Engineer: The target is the protein component of ribonuclease P from Bacillota, and the binder is a nanobody. The site spans helices, strands and lysine-rich loop regions.

Target: MTFIKGLRLNKEFAEVYNKGGSVVNRFLVLYYLPKDQEYTRVGFSVGKKFGNAVKRNRMKRILREICRLHMKQINKGFNCIIIARPRGAGENYQTIEKSFLKLADKARLLRKEMLDCEIPSDSGDPVLS

Starting binder: QVQLVETGGGLVQPGGSLKLSCAASGSISGINTMGWYRQAPGKQRELVATMFDGGDTYSEDSVKGRFTISRDNAKNTVYLQMNSLKPEDTAVYYCNAKDPSEERGDYWGQGTQVTVSS

Predicted structure:
């Protein structure tokens, strides 16, 4: 049973951008909106400043795979949008994965048990200014 | 930086129409949405309609079927065609543009007053 579903509707994206909170680091922006539901929906945005269609589609695939592989660590009950910043173009999967996990932790999207095993890093990582 | 200039507000009778315009200028290459919000006296600012990069749109239920958002890509301008206006549509209407990949990529215009009254 999967707890992660895709954002599909323009209404869903608009709601998250309008009402959600956000966290940012060097490579990603994460918008998140609590929902009374038994799953989490995730959408991805890779804008034209990131690069050409090949580069944008590669980054979307990377982000989708990160969410799929970590879906058991992601809390239910959210609608989220993950945005790739242009600075992340050319970065490998492991770098983007680390960036996502730090942002998800700051947004409190990760299960508490995992957070106890991963030392939260507030030092050196920029947060929303 | 992005500058947004709204025009087209005014006083109109119930049932009337107005068309709002919002022209964007400056560092606009990263903008992925443009849209309209409104704020009535004593209320919180609320989303009215938005245009996504690629042309898809969304309008809130309270204005769906009456308001239409559109865009002129050559002019970097979005429009809000407002038909069948009601007194409850009275508000200051704000243009908004988002570059969500920027730390402070949320841009607002100064607002234009729309008043629907007999």
């Amino acid at each position: 049973m999967t707890f992660i579903k895709g954002l599909r509707l323009n209404k869903e994206f608009a709601e998250v951008y309008n009402k959600g909170g956000s966290v940012v680091n060097r490579f990603l922006v994460l918008y998140y909106l609590p929902k009374d539901q038994e799953y989490t929906r995730v959408g991805f945005s890779v804008g034209k400043k990131f690069g050409n269609a090949v580069k944008r589609n590669r980054m979307k695939r990377i982000l989708r795979e990160i969410c799929r592989l970590h879906m058991k660590q992601i809390n239910k009950g959210f609608n989220c949008i993950i945005i790739a910043r242009p600075r992340g173009a050319g970065e490998n999967y492991q770098t983007i994965e680390k960036s996502f996990l730090k942002l998800a932790d700051k947004a409190r999207l990760l299960r508490k048990e995992m957070l106890d095993c991963e030392i939260p890093s507030d030092s050196g990582d920029p947060v929303l200014s | 930086q992005v500058q947004l200039v709204e025009t087209g507000g005014g006083l109109v009778q119930p049932g009337g129409s107005l068309k709002l315009s919002c022209a964007a200028s400056g560092s606009i290459s990263g903008i992925n949405t443009m849209g309209w919000y409104r704020q009535a006296p004593g209320k919180q600012r609320e989303l009215v309609a938005t245009m996504f990069d690629g042309g898809d749109t969304y309008s809130e239920d309270s204005v769906k079927g009456r308001f239409t958002i559109s865009r002129d890509n050559a002019k970097n301008t979005v429009y809000l065609q407002m038909n069948s206006l009601k007194p409850e549509d009275t508000a200051v209407y704000y243009c908004n543009a988002k570059d969500p990949s920027e730390e402070r990529g949320d841009y607002w215009g100064q607002g234009t007053q729309v008043t629907v009254s007999s």

Analyst: Every structure and binding effect here is computed, not measured. Numbering runs sequentially along each chain, without an antibody scheme.

Engineer: The first step is Y58Q+E102Q+R104T. Binder Y58 rests against target N10, K11 and A14, E102 forms a salt bridge with target K49, and R104 has no stable partner. Is this bad news for binding?

Analyst: Yes, the prediction is very bad. No reliable pose emerges, and no single substitution can be blamed.

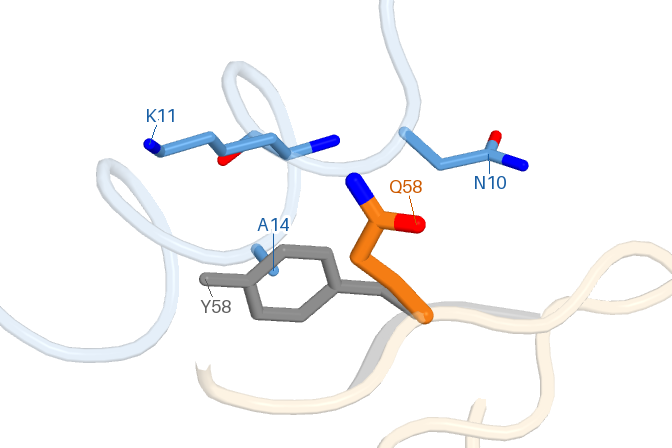
Y58Q overlaid on the earlier pose, with the old side chain gray, the new orange, and target N10, K11 and A14 blue. Each close-up shows one of several predicted models, with close polar atoms joined by dashes; the text goes by what most predictions agree on, which may be fewer bonds.

Engineer: Evaluate S101R. This CDR3 serine lies against target R85, with a backbone hydrogen bond between them.

Analyst: It probably underperforms the incumbent, our best design so far, by a wide margin. The pose is uncertain, but target R85 and K49 may repel arginine.

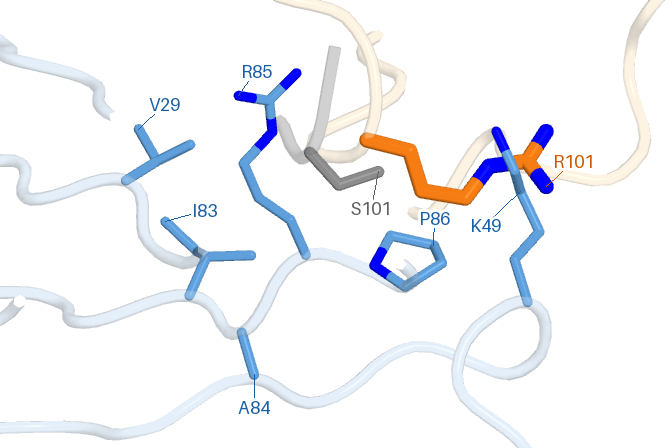
S101R overlaid on the earlier pose near target K49, R85 and P86.

Engineer: G30 in CDR1 only grazes target K49. Does G30S reduce affinity?

Analyst: No, predicted affinity stays about level, and the incumbent remains. Serine also just grazes K49. Salt bridges from binder D53 and D99 disappear, suggesting they are dispensable.

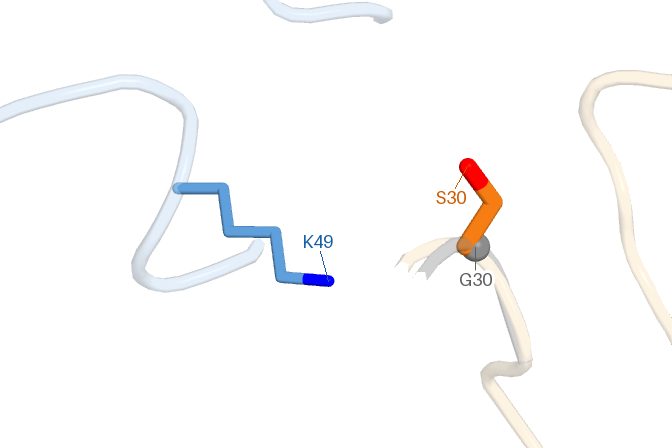
G30S near target K49, with the old binder overlaid on the new pose.

Engineer: D56 in CDR2 sits against target N10. Is D56R bad news?

Analyst: Yes, predicted binding is far worse, with no dependable pose. A long, positive side chain may suit this basic target poorly.

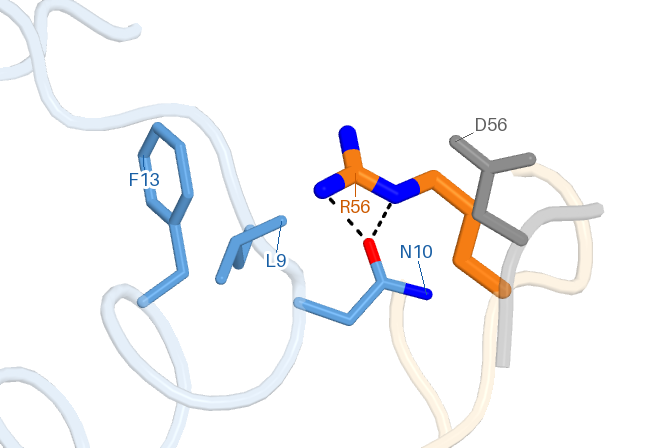
D56R near target L9, N10 and F13.

Engineer: Evaluate E102G, at the glutamate paired with target K49.

Analyst: It probably underperforms the incumbent. Glycine makes no lasting contact, the pose shifts, and binder D53 and D99 lose their salt bridges. Lost charge or a floppier CDR3 could be responsible.

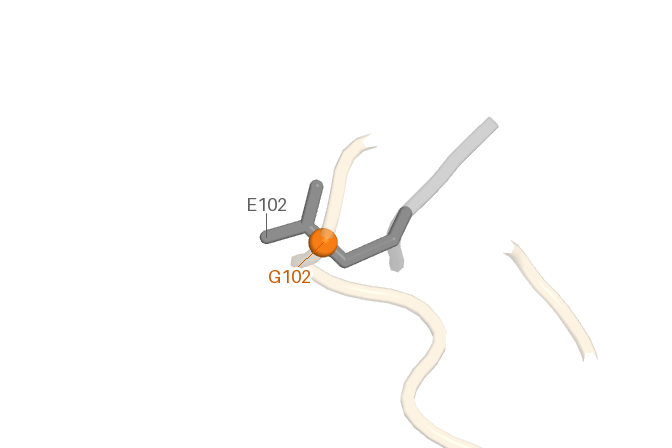
E102G, with the old binder overlaid on the new pose and no target residue close enough to draw.

Engineer: Does S101N, at the serine against target R85, reduce affinity?

Analyst: Yes, predicted affinity falls. Asparagine keeps the backbone hydrogen bond but stops nestling against R85, suggesting a poorer fit.

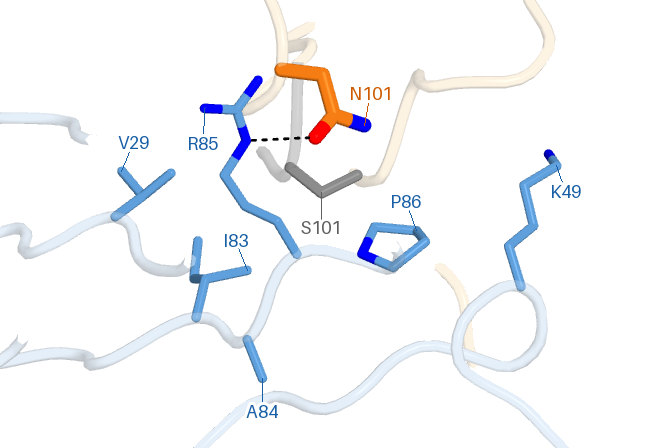
S101N near target K49, R85 and P86.

Engineer: Is S101Y, at that same contact with target R85, bad news?

Analyst: Yes, it is predicted to bind worse. Tyrosine contacts target R85 and P86, but binder P100 leaves target Y17. Every replacement tried here is larger than serine, so space may be limited.

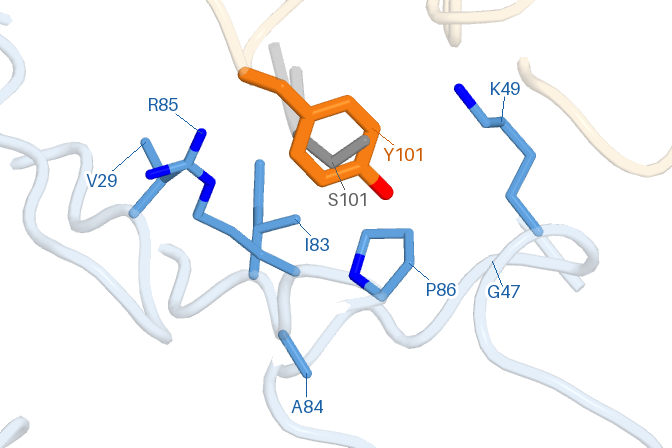
S101Y near target K49, R85 and P86.

Engineer: Evaluate T33P. This CDR1 threonine has no consistent target contact.

Analyst: It probably outperforms the incumbent and is carried forward. Proline lies against target Y17, and binder S101 reaches target P86, although binder D53 and E102 lose their salt bridges. Proline's nonpolar ring plausibly suits the aromatic surface and may stiffen the loop.

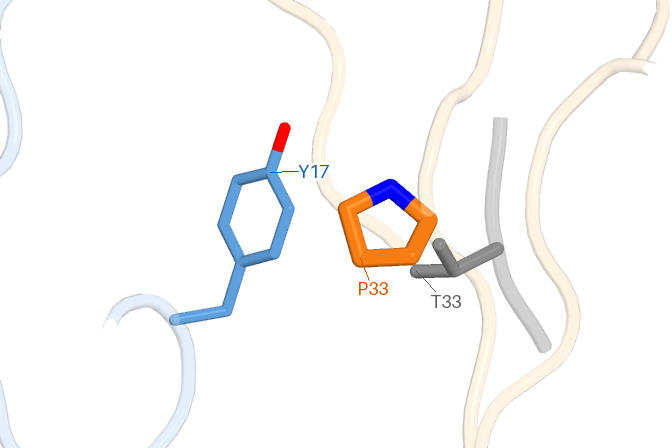
T33P beside target Y17.

Engineer: With P33 now against target Y17, does P33S reduce affinity?

Analyst: Yes, predicted affinity drops sharply. Serine loses that contact, and binder Y58 leaves target N10. Neither serine nor threonine engages Y17 here, which supports a role for the ring.

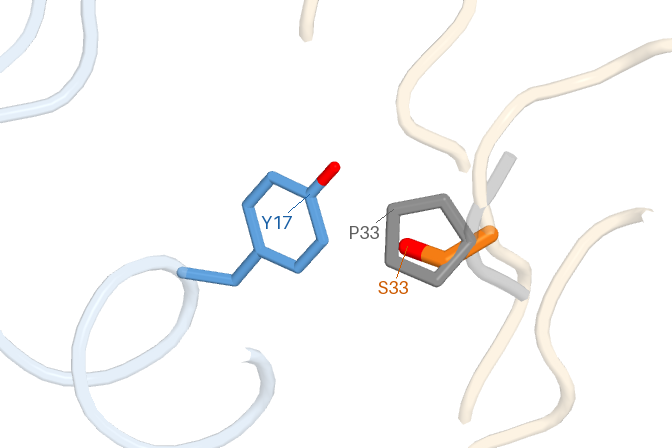
P33S beside target Y17.

Engineer: Is D56P+E102G+E103D bad news? D56 contacts target N10, E102 now only brushes target R85, and E103 lies against target V24.

Analyst: Yes, modelled binding is much worse. P56 hardly reaches N10, and the shorter D103 loses V24. A backbone hydrogen bond to R85 passes from binder S101 to G102. CDR3 may be rearranging, but the individual effects cannot be separated.

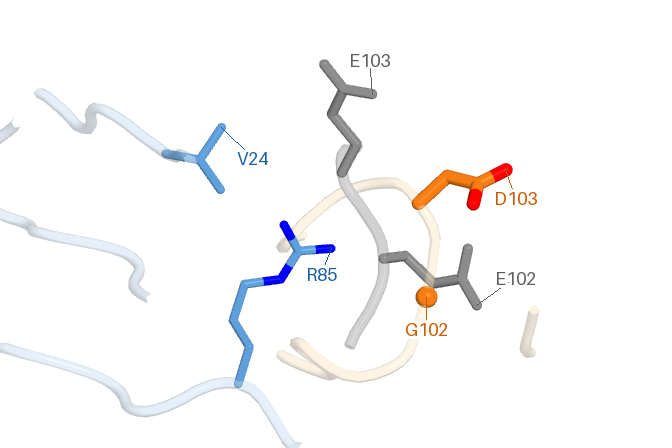
E103D and E102G near target V24 and R85.

Engineer: Evaluate T50N+D56R+Y58A, all in CDR2. T50 skims target A14, D56 meets target N10, and Y58 covers target N10, K11 and A14.

Analyst: It probably falls far below the incumbent, and no trustworthy pose emerges. D56R was already unfavorable alone, and losing the tyrosine ring may add to the cost.

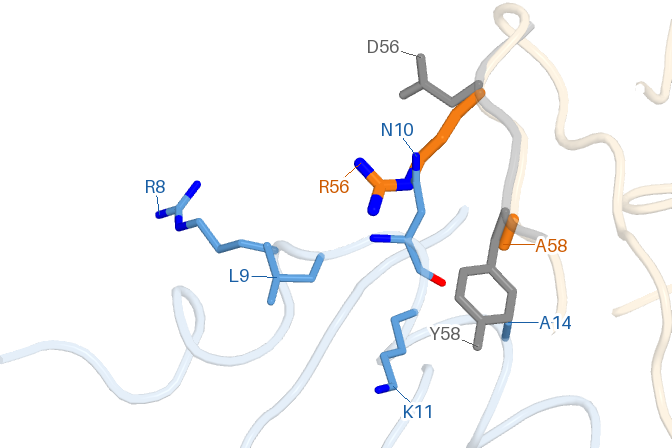
D56R and Y58A overlaid on the earlier pose near target N10, K11 and A14.

Engineer: Does T50M+D53E+E102I reduce affinity? The old contacts are all faint: T50 with target A14, D53 with target G47 and K48, and E102 with target R85.

Analyst: No, it raises predicted affinity, and all three join the incumbent. M50 fits against target A14 and Y17. E53 meets G47 and hydrogen-bonds to the K48 backbone, while I102 has no stable contact. Binder E103 gains a salt bridge to target K106, and binder D99 loses its own to target K49. The longer reach of methionine and glutamate may help, though neither is tested alone.

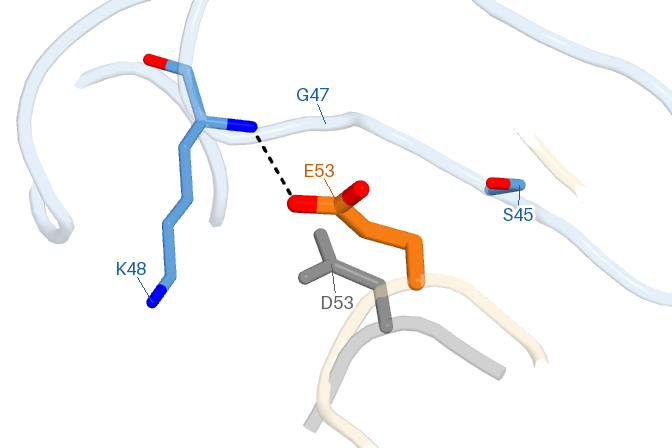
D53E near target S45, G47 and K48.

Engineer: Is Y58N bad news? The tyrosine still covers target N10, K11 and A14.

Analyst: Yes, binding is expected to weaken. Asparagine touches the same residues, presumably with less surface. Elsewhere, binder F52 loses target Y17, and binder L47 replaces Y37 in hydrogen-bonding to target N18.

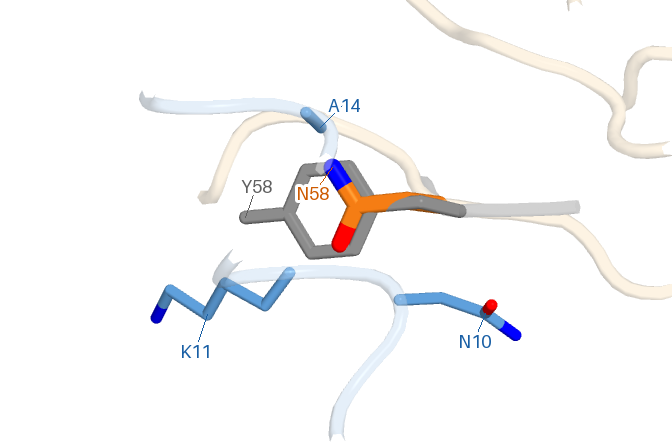
Y58N near target N10, K11 and A14.

Engineer: Evaluate D56L. By now the aspartate only brushes target N10.

Analyst: It probably matches the incumbent and is not kept. Leucine is just as peripheral, so a negative charge seems unnecessary here, despite arginine's poor showing.

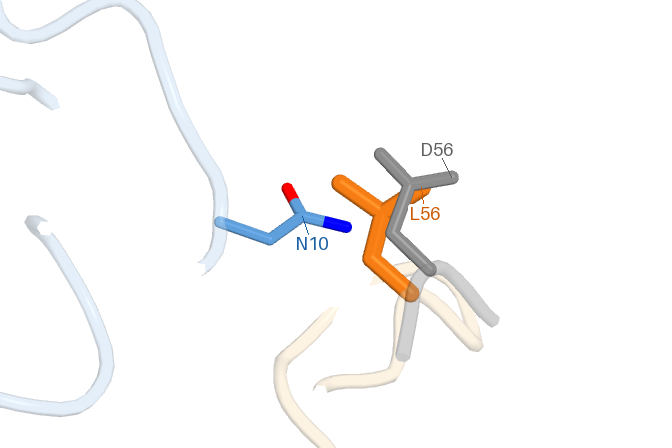
D56L near target N10.

Engineer: P100 in CDR3 rests on target V29 and I83. Does P100Y reduce affinity?

Analyst: No, predicted affinity rises, making this the incumbent. Tyrosine keeps those contacts, adds packing and a hydrogen bond with target Y31, and makes a backbone hydrogen bond to target R85. The pose shifts: binder N32 bonds to target S45, and binder D99 regains target K49. A large ring with a polar tip likely suits these mostly nonpolar strand residues.

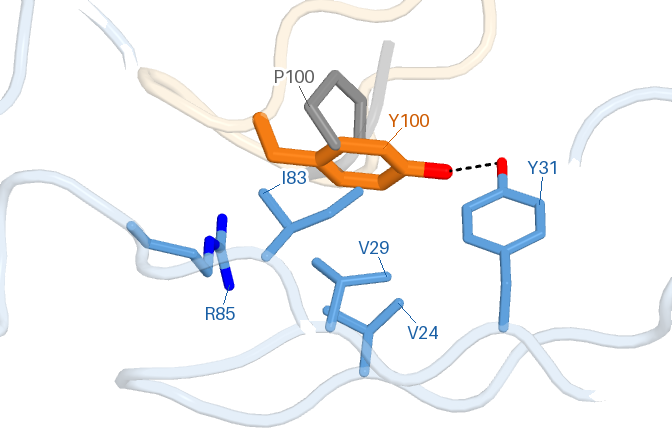
P100Y near target V29, Y31, I83 and R85.

Engineer: Is S29R+E53R+K98R bad news? S29 grazes target K48, E53 holds target G47 and K48, and K98 lies against target Y17 and Y31.

Analyst: Yes, predicted binding is far worse, in a different pose. R29 has no regular partner, and R53 merely skims target N18 and K19. R98 meets target V23 and hydrogen-bonds to target Y32 and the K106 backbone. Extra positive charge near the target's lysine loop may displace the binder, though no substitution is isolated.

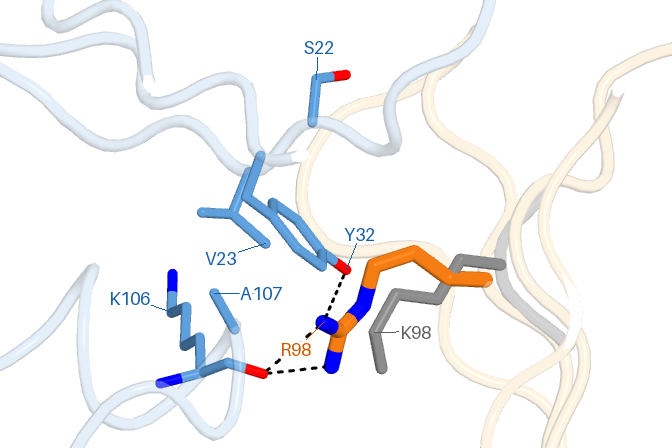
K98R near target V23, Y32 and K106, with the old binder overlaid on the new pose.

Engineer: Evaluate Y58I, again at the ring covering target N10, K11 and A14.

Analyst: It probably underperforms the incumbent. Isoleucine keeps N10 and A14 but loses K11, while binder D56 gains a hydrogen bond to N10. Like asparagine, it may cover this helix less well than a broad ring.

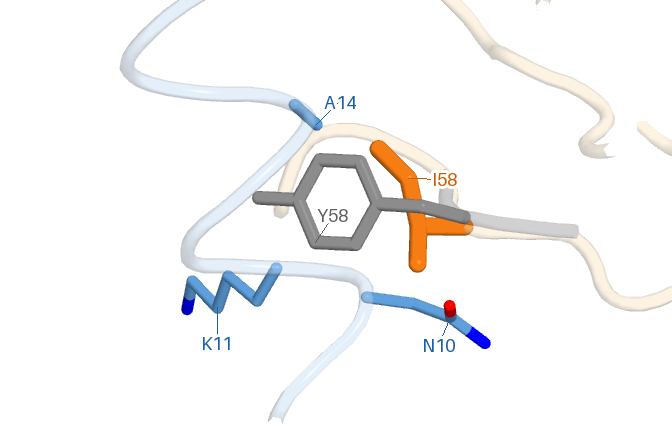
Y58I near target N10, K11 and A14.

Engineer: Which design is best overall?

Analyst: The one carrying T33P+T50M+D53E+P100Y+E102I. It is predicted to bind far better than the start, with a confidently modelled interface.

Final binder: QVQLVETGGGLVQPGGSLKLSCAASGSISGINPMGWYRQAPGKQRELVAMMFEGGDTYSEDSVKGRFTISRDNAKNTVYLQMNSLKPEDTAVYYCNAKDYSIERGDYWGQGTQVTVSS

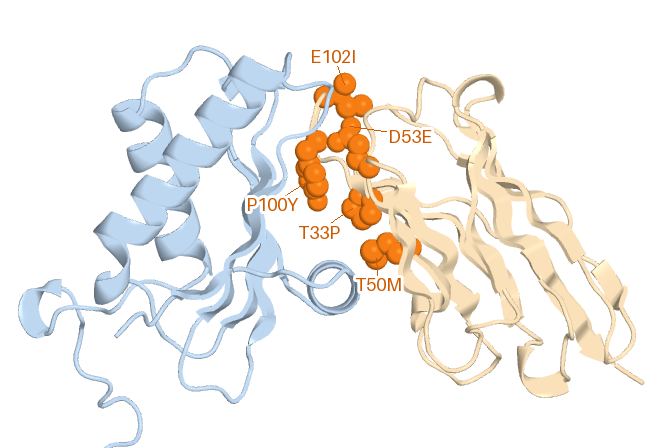
The final complex, with the target pale blue, the binder pale orange, and substituted side chains as orange spheres.

Engineer: What does this target want from a binder?

Analyst: The predictions favor aromatic and nonpolar cover over the target helix from N10 to Y17, supplied by binder P33, M50, F52 and Y58. They also favor tyrosine at binder position 100, against target V29, Y31 and I83. Single substitutions support P33, Y58 and Y100, whereas M50 and E53 are supported only as part of a group, and F52 only by its contacts.

Acidic binder E53 and D99 face the target loop from G47 to K49, while CDR3 holds target R85 through backbone hydrogen bonds and seems to prefer a small residue at 101. On the binder, the predictions argue against shrinking Y58, small polar residues at 33, glycine at 102, and arginine at 56 or 101.